Interviewer: The target is 2-amino-4-hydroxy-6-hydroxymethyldihydropteridine pyrophosphokinase from Prevotellaceae: MKSKRVKIVIALGSNVDQEAHIQKAKKWLEATFEDMTFGTSLWTEPIGLSSDKFLNTLGVGYTNVNMERTLLAIKNIERKCGRRVAGSRKGIIAVDIDLLLFDSERLHETDWNRGYVKNLLQQLGVSID

The starting design is an antibody Fv: VH: QVQLVQSGAEVKKPGASVKVSCKASGYSFTSRHIHWVRQAPGQGLEWMGYINPRSGDTKYNEKFKGKATMTSDTSASTAYMELSSLRSDDTAVYYCARGDYRAPLALAYWGQGTTVTVSS VL: DIVMTQSPSTLSASVGDRVTITCKASQSIDIDLAWYQQKPGKAPKLLISDASNLQSGVPSRFSGSGSGTEFTLTISSLQPDDFATYFCQQDDDLSFTFGQGTKLEIK

Here is the predicted structure of the unmutated complex.
Amino acid sequence: MKSKRVKIVIALGSNVDQEAHIQKAKKWLEATFEDMTFGTSLWTEPIGLSSDKFLNTLGVGYTNVNMERTLLAIKNIERKCGRRVAGSRKGIIAVDIDLLLFDSERLHETDWNRGYVKNLLQQLGVSID
Amino acid sequence: QVQLVQSGAEVKKPGASVKVSCKASGYSFTSRHIHWVRQAPGQGLEWMGYINPRSGDTKYNEKFKGKATMTSDTSASTAYMELSSLRSDDTAVYYCARGDYRAPLALAYWGQGTTVTVSS
Amino acid sequence: DIVMTQSPSTLSASVGDRVTITCKASQSIDIDLAWYQQKPGKAPKLLISDASNLQSGVPSRFSGSGSGTEFTLTISSLQPDDFATYFCQQDDDLSFTFGQGTKLEIK
């Protein structure tokens, strides 16, 4: 059977109604992927934008589909979370959801070196090589 | 493969309660939400709510708050839905169902249904 | 609170016909719509997710289309096995709403 699940790590960030948007995204990710677990939420300053602070977290869980379909599922969750919020053209991010790990393949390599990401990876027991 | 097997039909008197079970197999029970859907005789489908067996978190359709209670037992891989203070209009078939990873609220797997009849 | 309205309530058709069932949402749901088939005495069966994604094992004569507020389920060449009631369903904010159903009767 092609139902073998693979580990994923997902980053969440929001700079508007941050706690509500992060909570909503967590609920969608729990409904979509298997065994999702999230770290504590951490505040960061915006990079390259004049906006409110970002609230961030990471989730670890599992997917039963390939990377392309996993990314599509994530994009759909972003769309659902931001359906009634003004777009990023004004620097407003209802929620960004990024796939950082799919099985053994790292994505968004520069994000792996950020302090808050390292902190959350350690909290969640994800090995850092 | 994925199977949801529900408890058998129930006949109850008004004012009683009933607890319907949904035993899951063929997957990791805590990996997916279990949804409950009701269908009264000759009527359409009504979503009642879900439980996340991993955390115990629930979400209820407002219509069923105070009427339905959803729980689970991870050691038995079983979800439960209890209806309290039964009335004749609670007569229905009750389904448990599970979503799929591609569309979590597109219910790909269904139990066989449990008929609850409330009559004097 | 999103209301899903199906039309028609009952549809009579012959084997080989092309049939179309419509589902309307009271506000935009993008493509977040599923279609189900239910035969008497049985649990619903998922046919289509995300408005147009055909489920594994569902015959290719079934198709879905639409986005926003208006959606259709089409059966291109009706077969005797297609006699059933059809439901649409949306999933706004992790809450479901089903349409009231369309009963497809085969002449």

Its heavy chain (HC) and light chain (LC) are each numbered sequentially. How does it sit?

Designer: HC Pro104, HC Leu105 and LC Leu94 gather around target Trp28 on a helix. HC Arg32, Arg54 and Tyr101 reach neighbouring target residues, while LC aspartates face the target's basic Arg79, Lys80, Arg83 and Arg84. All structures and outcomes here are computed, with a modelled interface rather than an assay deciding each comparison.

Interviewer: What does LC D30Y do?

Designer: LC Asp30 lies against target Arg79 and forms a salt bridge with it. With tyrosine, predicted affinity rises sharply, and this mutant becomes the parent. The ring keeps the Arg79 contact, although that salt bridge is lost, as is one between LC Asp32 and target Arg83. A broad aromatic face probably suits this arginine better than another negative charge.

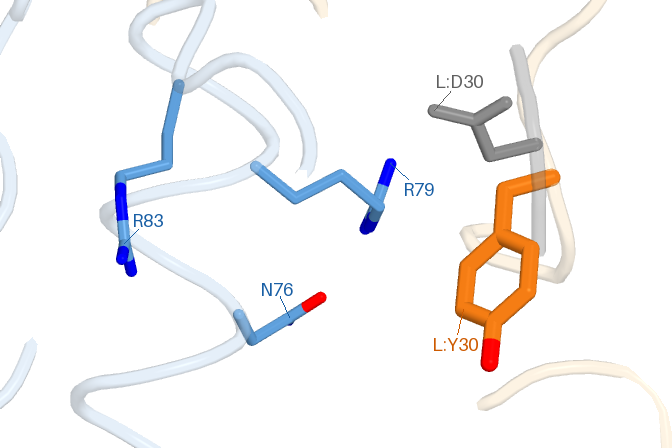
LC D30Y near target Asn76, Arg79 and Arg83, with the old side chain gray, the new one orange and target residues blue. Throughout, dashed lines are the polar contacts of just the one model drawn; the text counts only contacts that most of the models share.

Interviewer: And LC D93W?

Designer: LC Asp93 only grazes target Lys24 and Trp28. The mutant scores far below the parent. No reliable pose emerges, so it is only a guess that tryptophan is too bulky here.

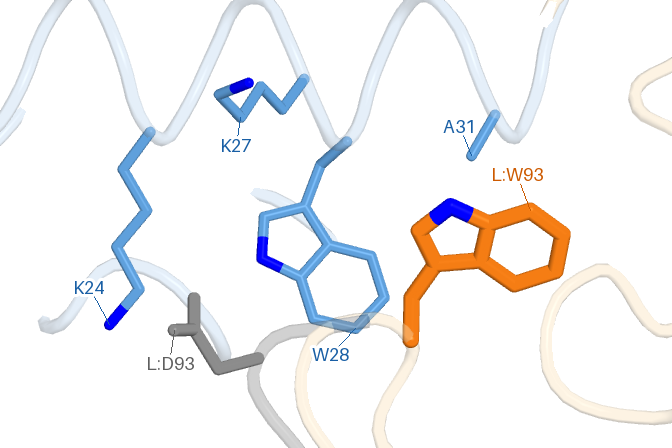
LC D93W laid onto the parent's pose, with target Lys24, Lys27, Trp28 and Ala31.

Interviewer: What about LC L94I?

Designer: LC Leu94 rests against target Lys27 and Trp28. Predicted binding is greatly reduced, and the antibody cannot be placed with confidence. Isoleucine is similarly hydrophobic but branches closer to the backbone, which suggests that shape matters at this position.

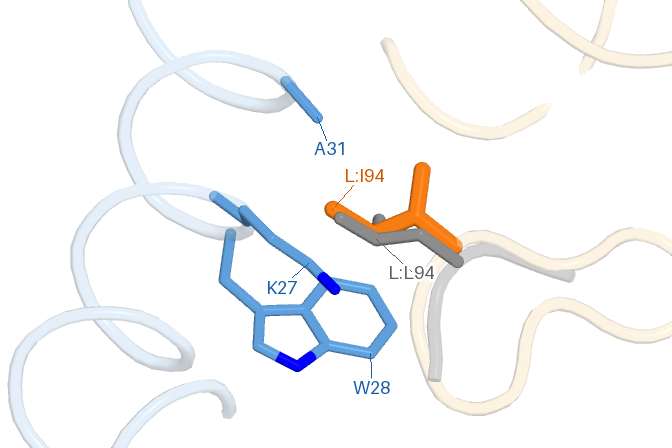
LC L94I beside target Lys27, Trp28 and Ala31.

Interviewer: How do HC N52F, R54P and A103T fare with LC L94F?

Designer: HC Asn52 brushes target Glu30, and HC Ala103 has no steady partner. HC Arg54 forms a salt bridge with target Asp35 and a hydrogen bond to Thr37, while LC Leu94 meets target Lys27 and Trp28. The combination underperforms badly in silico, with no dependable pose. Proline may distort its loop, or phenylalanine may crowd the target helix, but the effects cannot be separated.

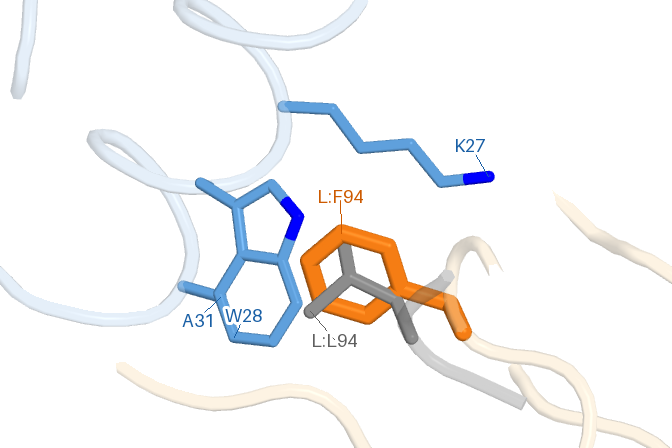
LC L94F beside target Lys27, Trp28 and Ala31.

Interviewer: Take HC R32I, Y101Q and L105D, plus LC D91E.

Designer: HC Arg32 hydrogen-bonds to the backbone of target Thr32, HC Tyr101 touches target Asn64, and HC Leu105 covers target Trp28. LC Asp91 pairs with target Lys80. This mutant is expected to be a much weaker binder, and its placement is uncertain. Losing the arginine's bond and putting a charge against Trp28 are both plausible costs.

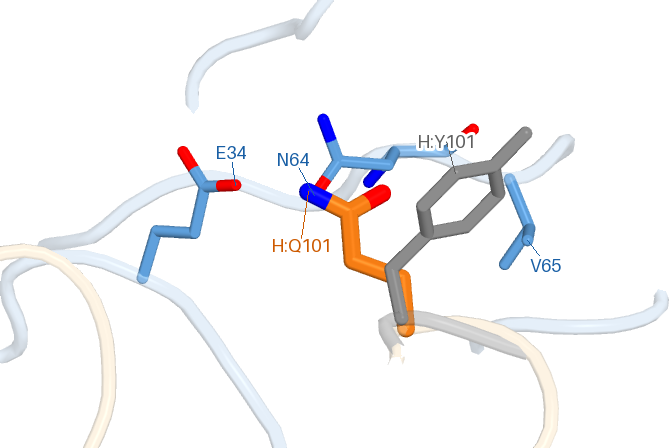
HC Y101Q laid onto the parent's pose, with target Glu34, Asn64 and Val65.

Interviewer: What happens with HC R32L and L105N alongside LC Y30F and D93L?

Designer: The old HC residues meet target Thr32 and Trp28, as before. LC Tyr30 leans on target Arg79, and LC Asp93 skims target Lys24 and Trp28. Predicted affinity falls steeply. Without a trustworthy structure, and with several contacts altered together, this says little about whether LC Tyr30 needs its hydroxyl.

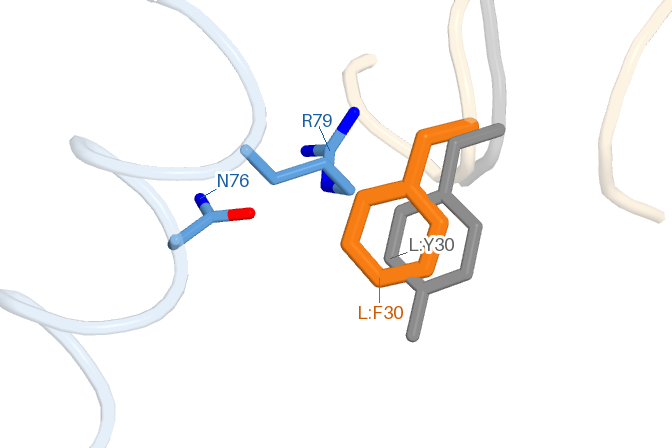
LC Y30F laid onto the parent's pose, with target Asn76 and Arg79.

Interviewer: And HC R32F alone?

Designer: It replaces the arginine that bonds to the target's Thr32 backbone. The mutant scores far below the parent and finds no convincing pose. Phenylalanine's side chain cannot donate that hydrogen bond, a likely reason for the loss.

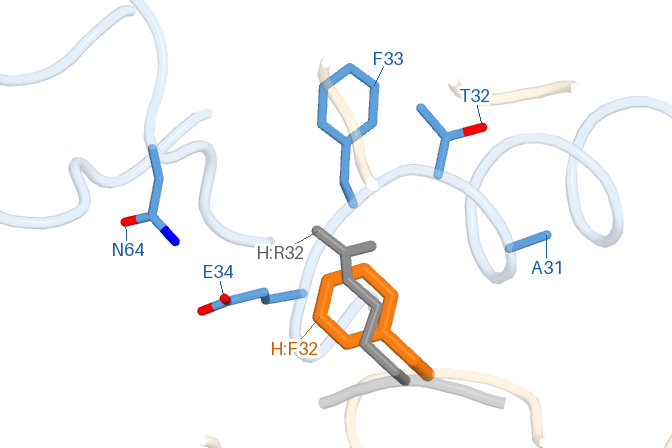
HC R32F with target Ala31, Thr32, Phe33, Glu34 and Asn64.

Interviewer: What of HC Y101N and L105I with LC D91E and D93N?

Designer: In the parent, HC Tyr101 touches target Asn64 and HC Leu105 touches target Trp28. LC Asp91 pairs with target Lys80, while LC Asp93 sits at the fringe. Predicted binding is essentially unchanged, so the parent stays. HC Asn101 and Ile105 keep those partners, LC Glu91 bonds to target Lys80 through its own backbone, and LC Asn93 grazes target Trp28. HC Ser31 gains a backbone bond with target Asp35, and LC Phe96 reaches target Trp28. These positions seem to tolerate changes that preserve contact, though gains and losses could be cancelling.

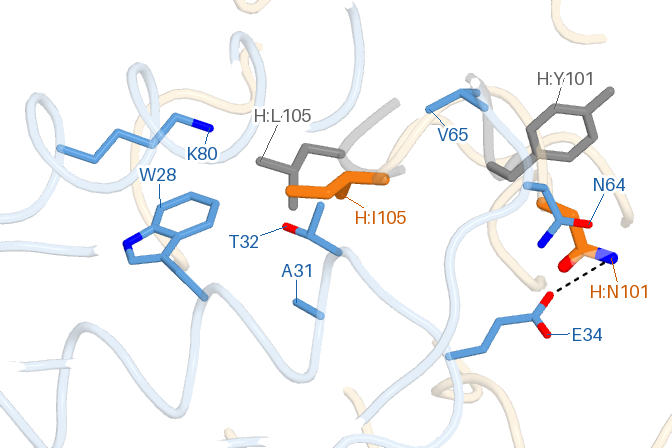
HC Y101N and L105I with target residues including Trp28, Thr32, Asn64 and Val65.

Interviewer: How does HC R32H compare?

Designer: Again the starting contact is the arginine's bond to target Thr32. Predicted binding is strongly reduced, with no settled pose. Histidine can donate a hydrogen bond, but it is shorter and mostly neutral, so reach or charge may matter too.

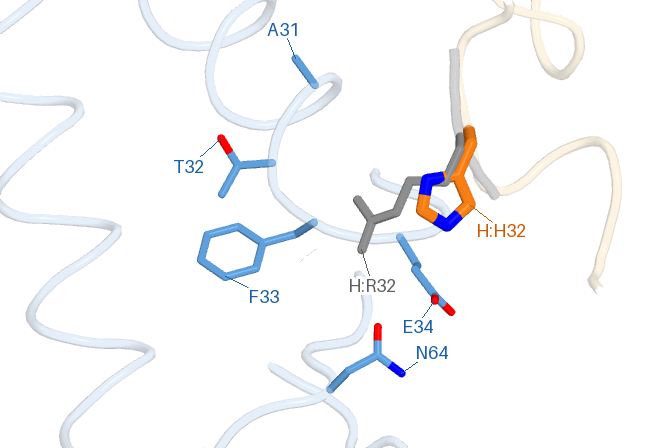
HC R32H laid onto the parent's pose, with target Thr32, Glu34 and Asn64.

Interviewer: And HC R32W?

Designer: The same bond to target Thr32 is at stake. This mutant underperforms in silico. The antibody adopts a different pose, with HC Trp32 against target Met67, Glu68 and Leu71. The large ring apparently finds another surface instead of filling the arginine's role.

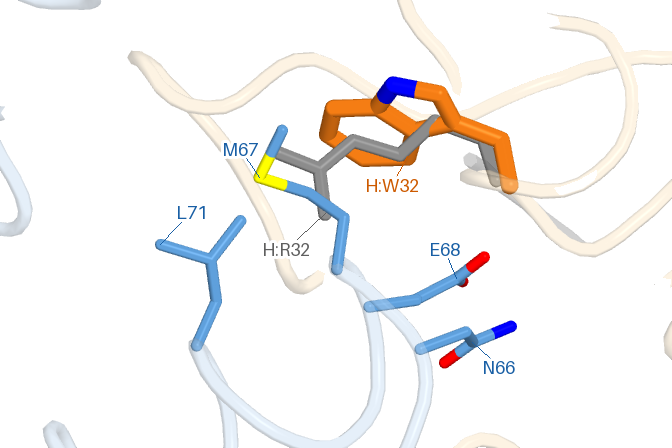
HC R32W with the parent laid onto the new pose, near target Asn66, Met67, Glu68 and Leu71.

Interviewer: Consider HC R32Y and L105Q with LC D32R and L94I.

Designer: HC Arg32 holds target Thr32, both leucines contact target Trp28, and LC Asp32 forms salt bridges with target Arg79 and Lys80. A far weaker binder is expected, and no pose is reliable. Arginine facing that basic patch probably causes repulsion, but LC L94I is already costly alone, so the charge reversal cannot be singled out.

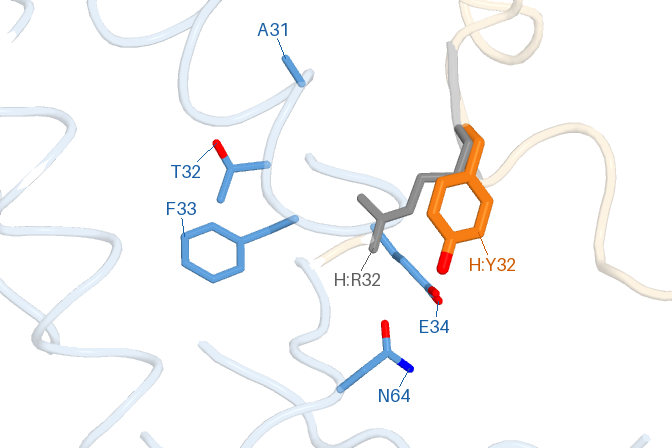
HC R32Y laid onto the parent's pose, with target Thr32, Glu34 and Asn64.

Interviewer: What does HC P104N do?

Designer: HC Pro104 sits against target Thr32. Predicted affinity falls. Asparagine makes no lasting target contact, suggesting that proline supplies a compact nonpolar surface and perhaps steadies the loop.

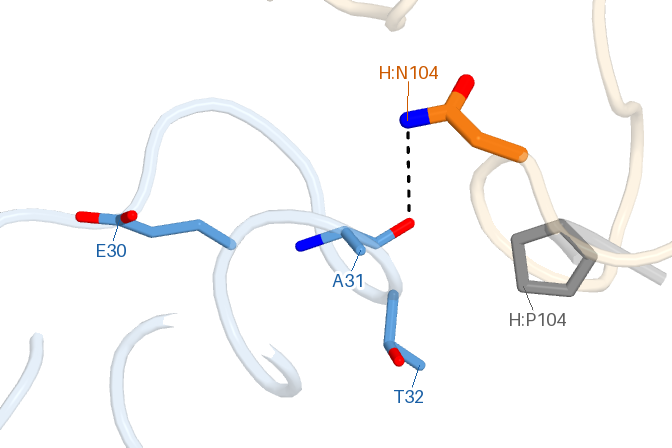
HC P104N near target Glu30, Ala31 and Thr32.

Interviewer: And HC R54K?

Designer: HC Arg54 lies along target Asp35, pairs with its charge and hydrogen-bonds to target Thr37. Predicted binding is improved, and the mutation joins LC D30Y in the parent. Lysine still touches Asp35 but makes neither polar bond, so the contacts do not explain the gain.

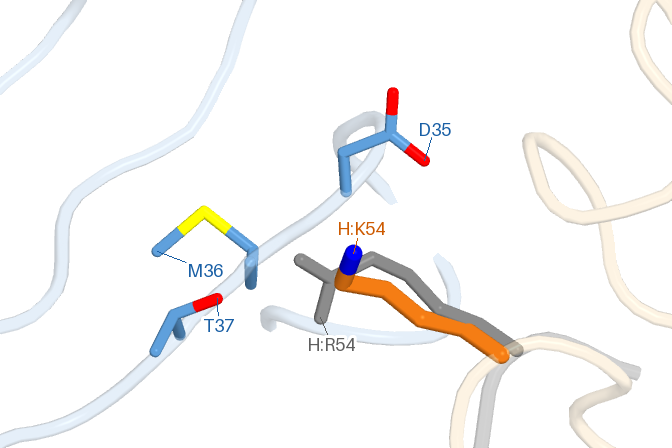
HC R54K beside target Asp35, Met36 and Thr37.

Interviewer: What about HC K54H and S55N with LC D91Y and D92E?

Designer: In this parent, HC Lys54 touches target Asp35, and HC Ser55 has no steady partner. The LC Asp91 backbone bonds to target Lys80, and LC Asp92 pairs with target Arg79. The mutant outperforms the parent in silico, and all four mutations are kept.

HC His54 stays against target Asp35 and adds hydrogen bonds to Thr37 and the Met36 backbone. HC Asn55 bonds to target Glu30. LC Tyr91 keeps the backbone bond, while LC Glu92 forms salt bridges with both target Arg79 and Lys80, plus its own backbone bond to Lys80. The richer polar network probably helps, though no single mutation can take the credit.

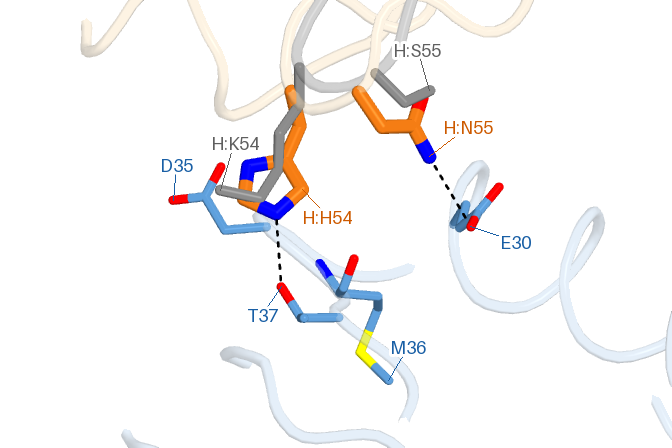
HC K54H and S55N with target Glu30, Asp35, Met36 and Thr37.

Interviewer: Which design ranks highest overall?

Designer: That one, which scores far above the start. It carries HC R54H and S55N with LC D30Y, D91Y and D92E: VH: QVQLVQSGAEVKKPGASVKVSCKASGYSFTSRHIHWVRQAPGQGLEWMGYINPHNGDTKYNEKFKGKATMTSDTSASTAYMELSSLRSDDTAVYYCARGDYRAPLALAYWGQGTTVTVSS VL: DIVMTQSPSTLSASVGDRVTITCKASQSIYIDLAWYQQKPGKAPKLLISDASNLQSGVPSRFSGSGSGTEFTLTISSLQPDDFATYFCQQYEDLSFTFGQGTKLEIK

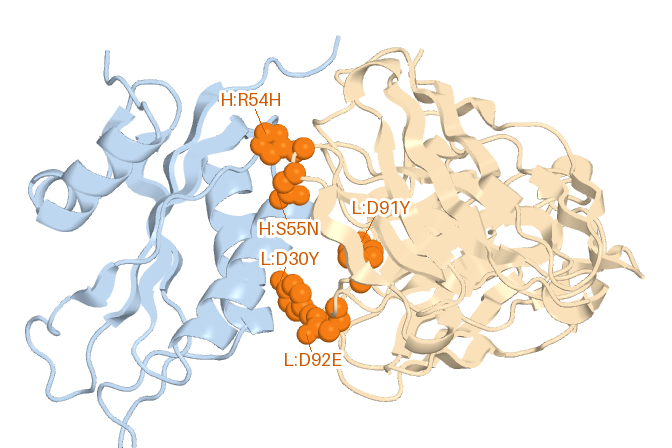
The final complex, with the target pale blue, the binder pale orange and side chains that differ from the start as orange spheres.

Interviewer: So what does this target want from a binder?

Designer: The predictions favor well-fitted nonpolar side chains along the target helix from Lys27 to Thr32: leucine at LC 94, proline at HC 104, and leucine or perhaps isoleucine at HC 105. They favor arginine at HC 32, which in the final model bonds to target Thr32 and Asn64 and pairs with Glu34. Facing target Arg79 and Lys80, they favor tyrosine at LC 30 with acids at LC 32 and 92. Near target Glu30 and Asp35 to Thr37, the best model uses hydrogen-bonding side chains at HC 54 and 55.

They disfavor rings at HC 32, isoleucine at LC 94, tryptophan at LC 93 and asparagine at HC 104. Polar residues at HC 105 and a positive charge at LC 32 also look risky, though that evidence comes only from combined mutations.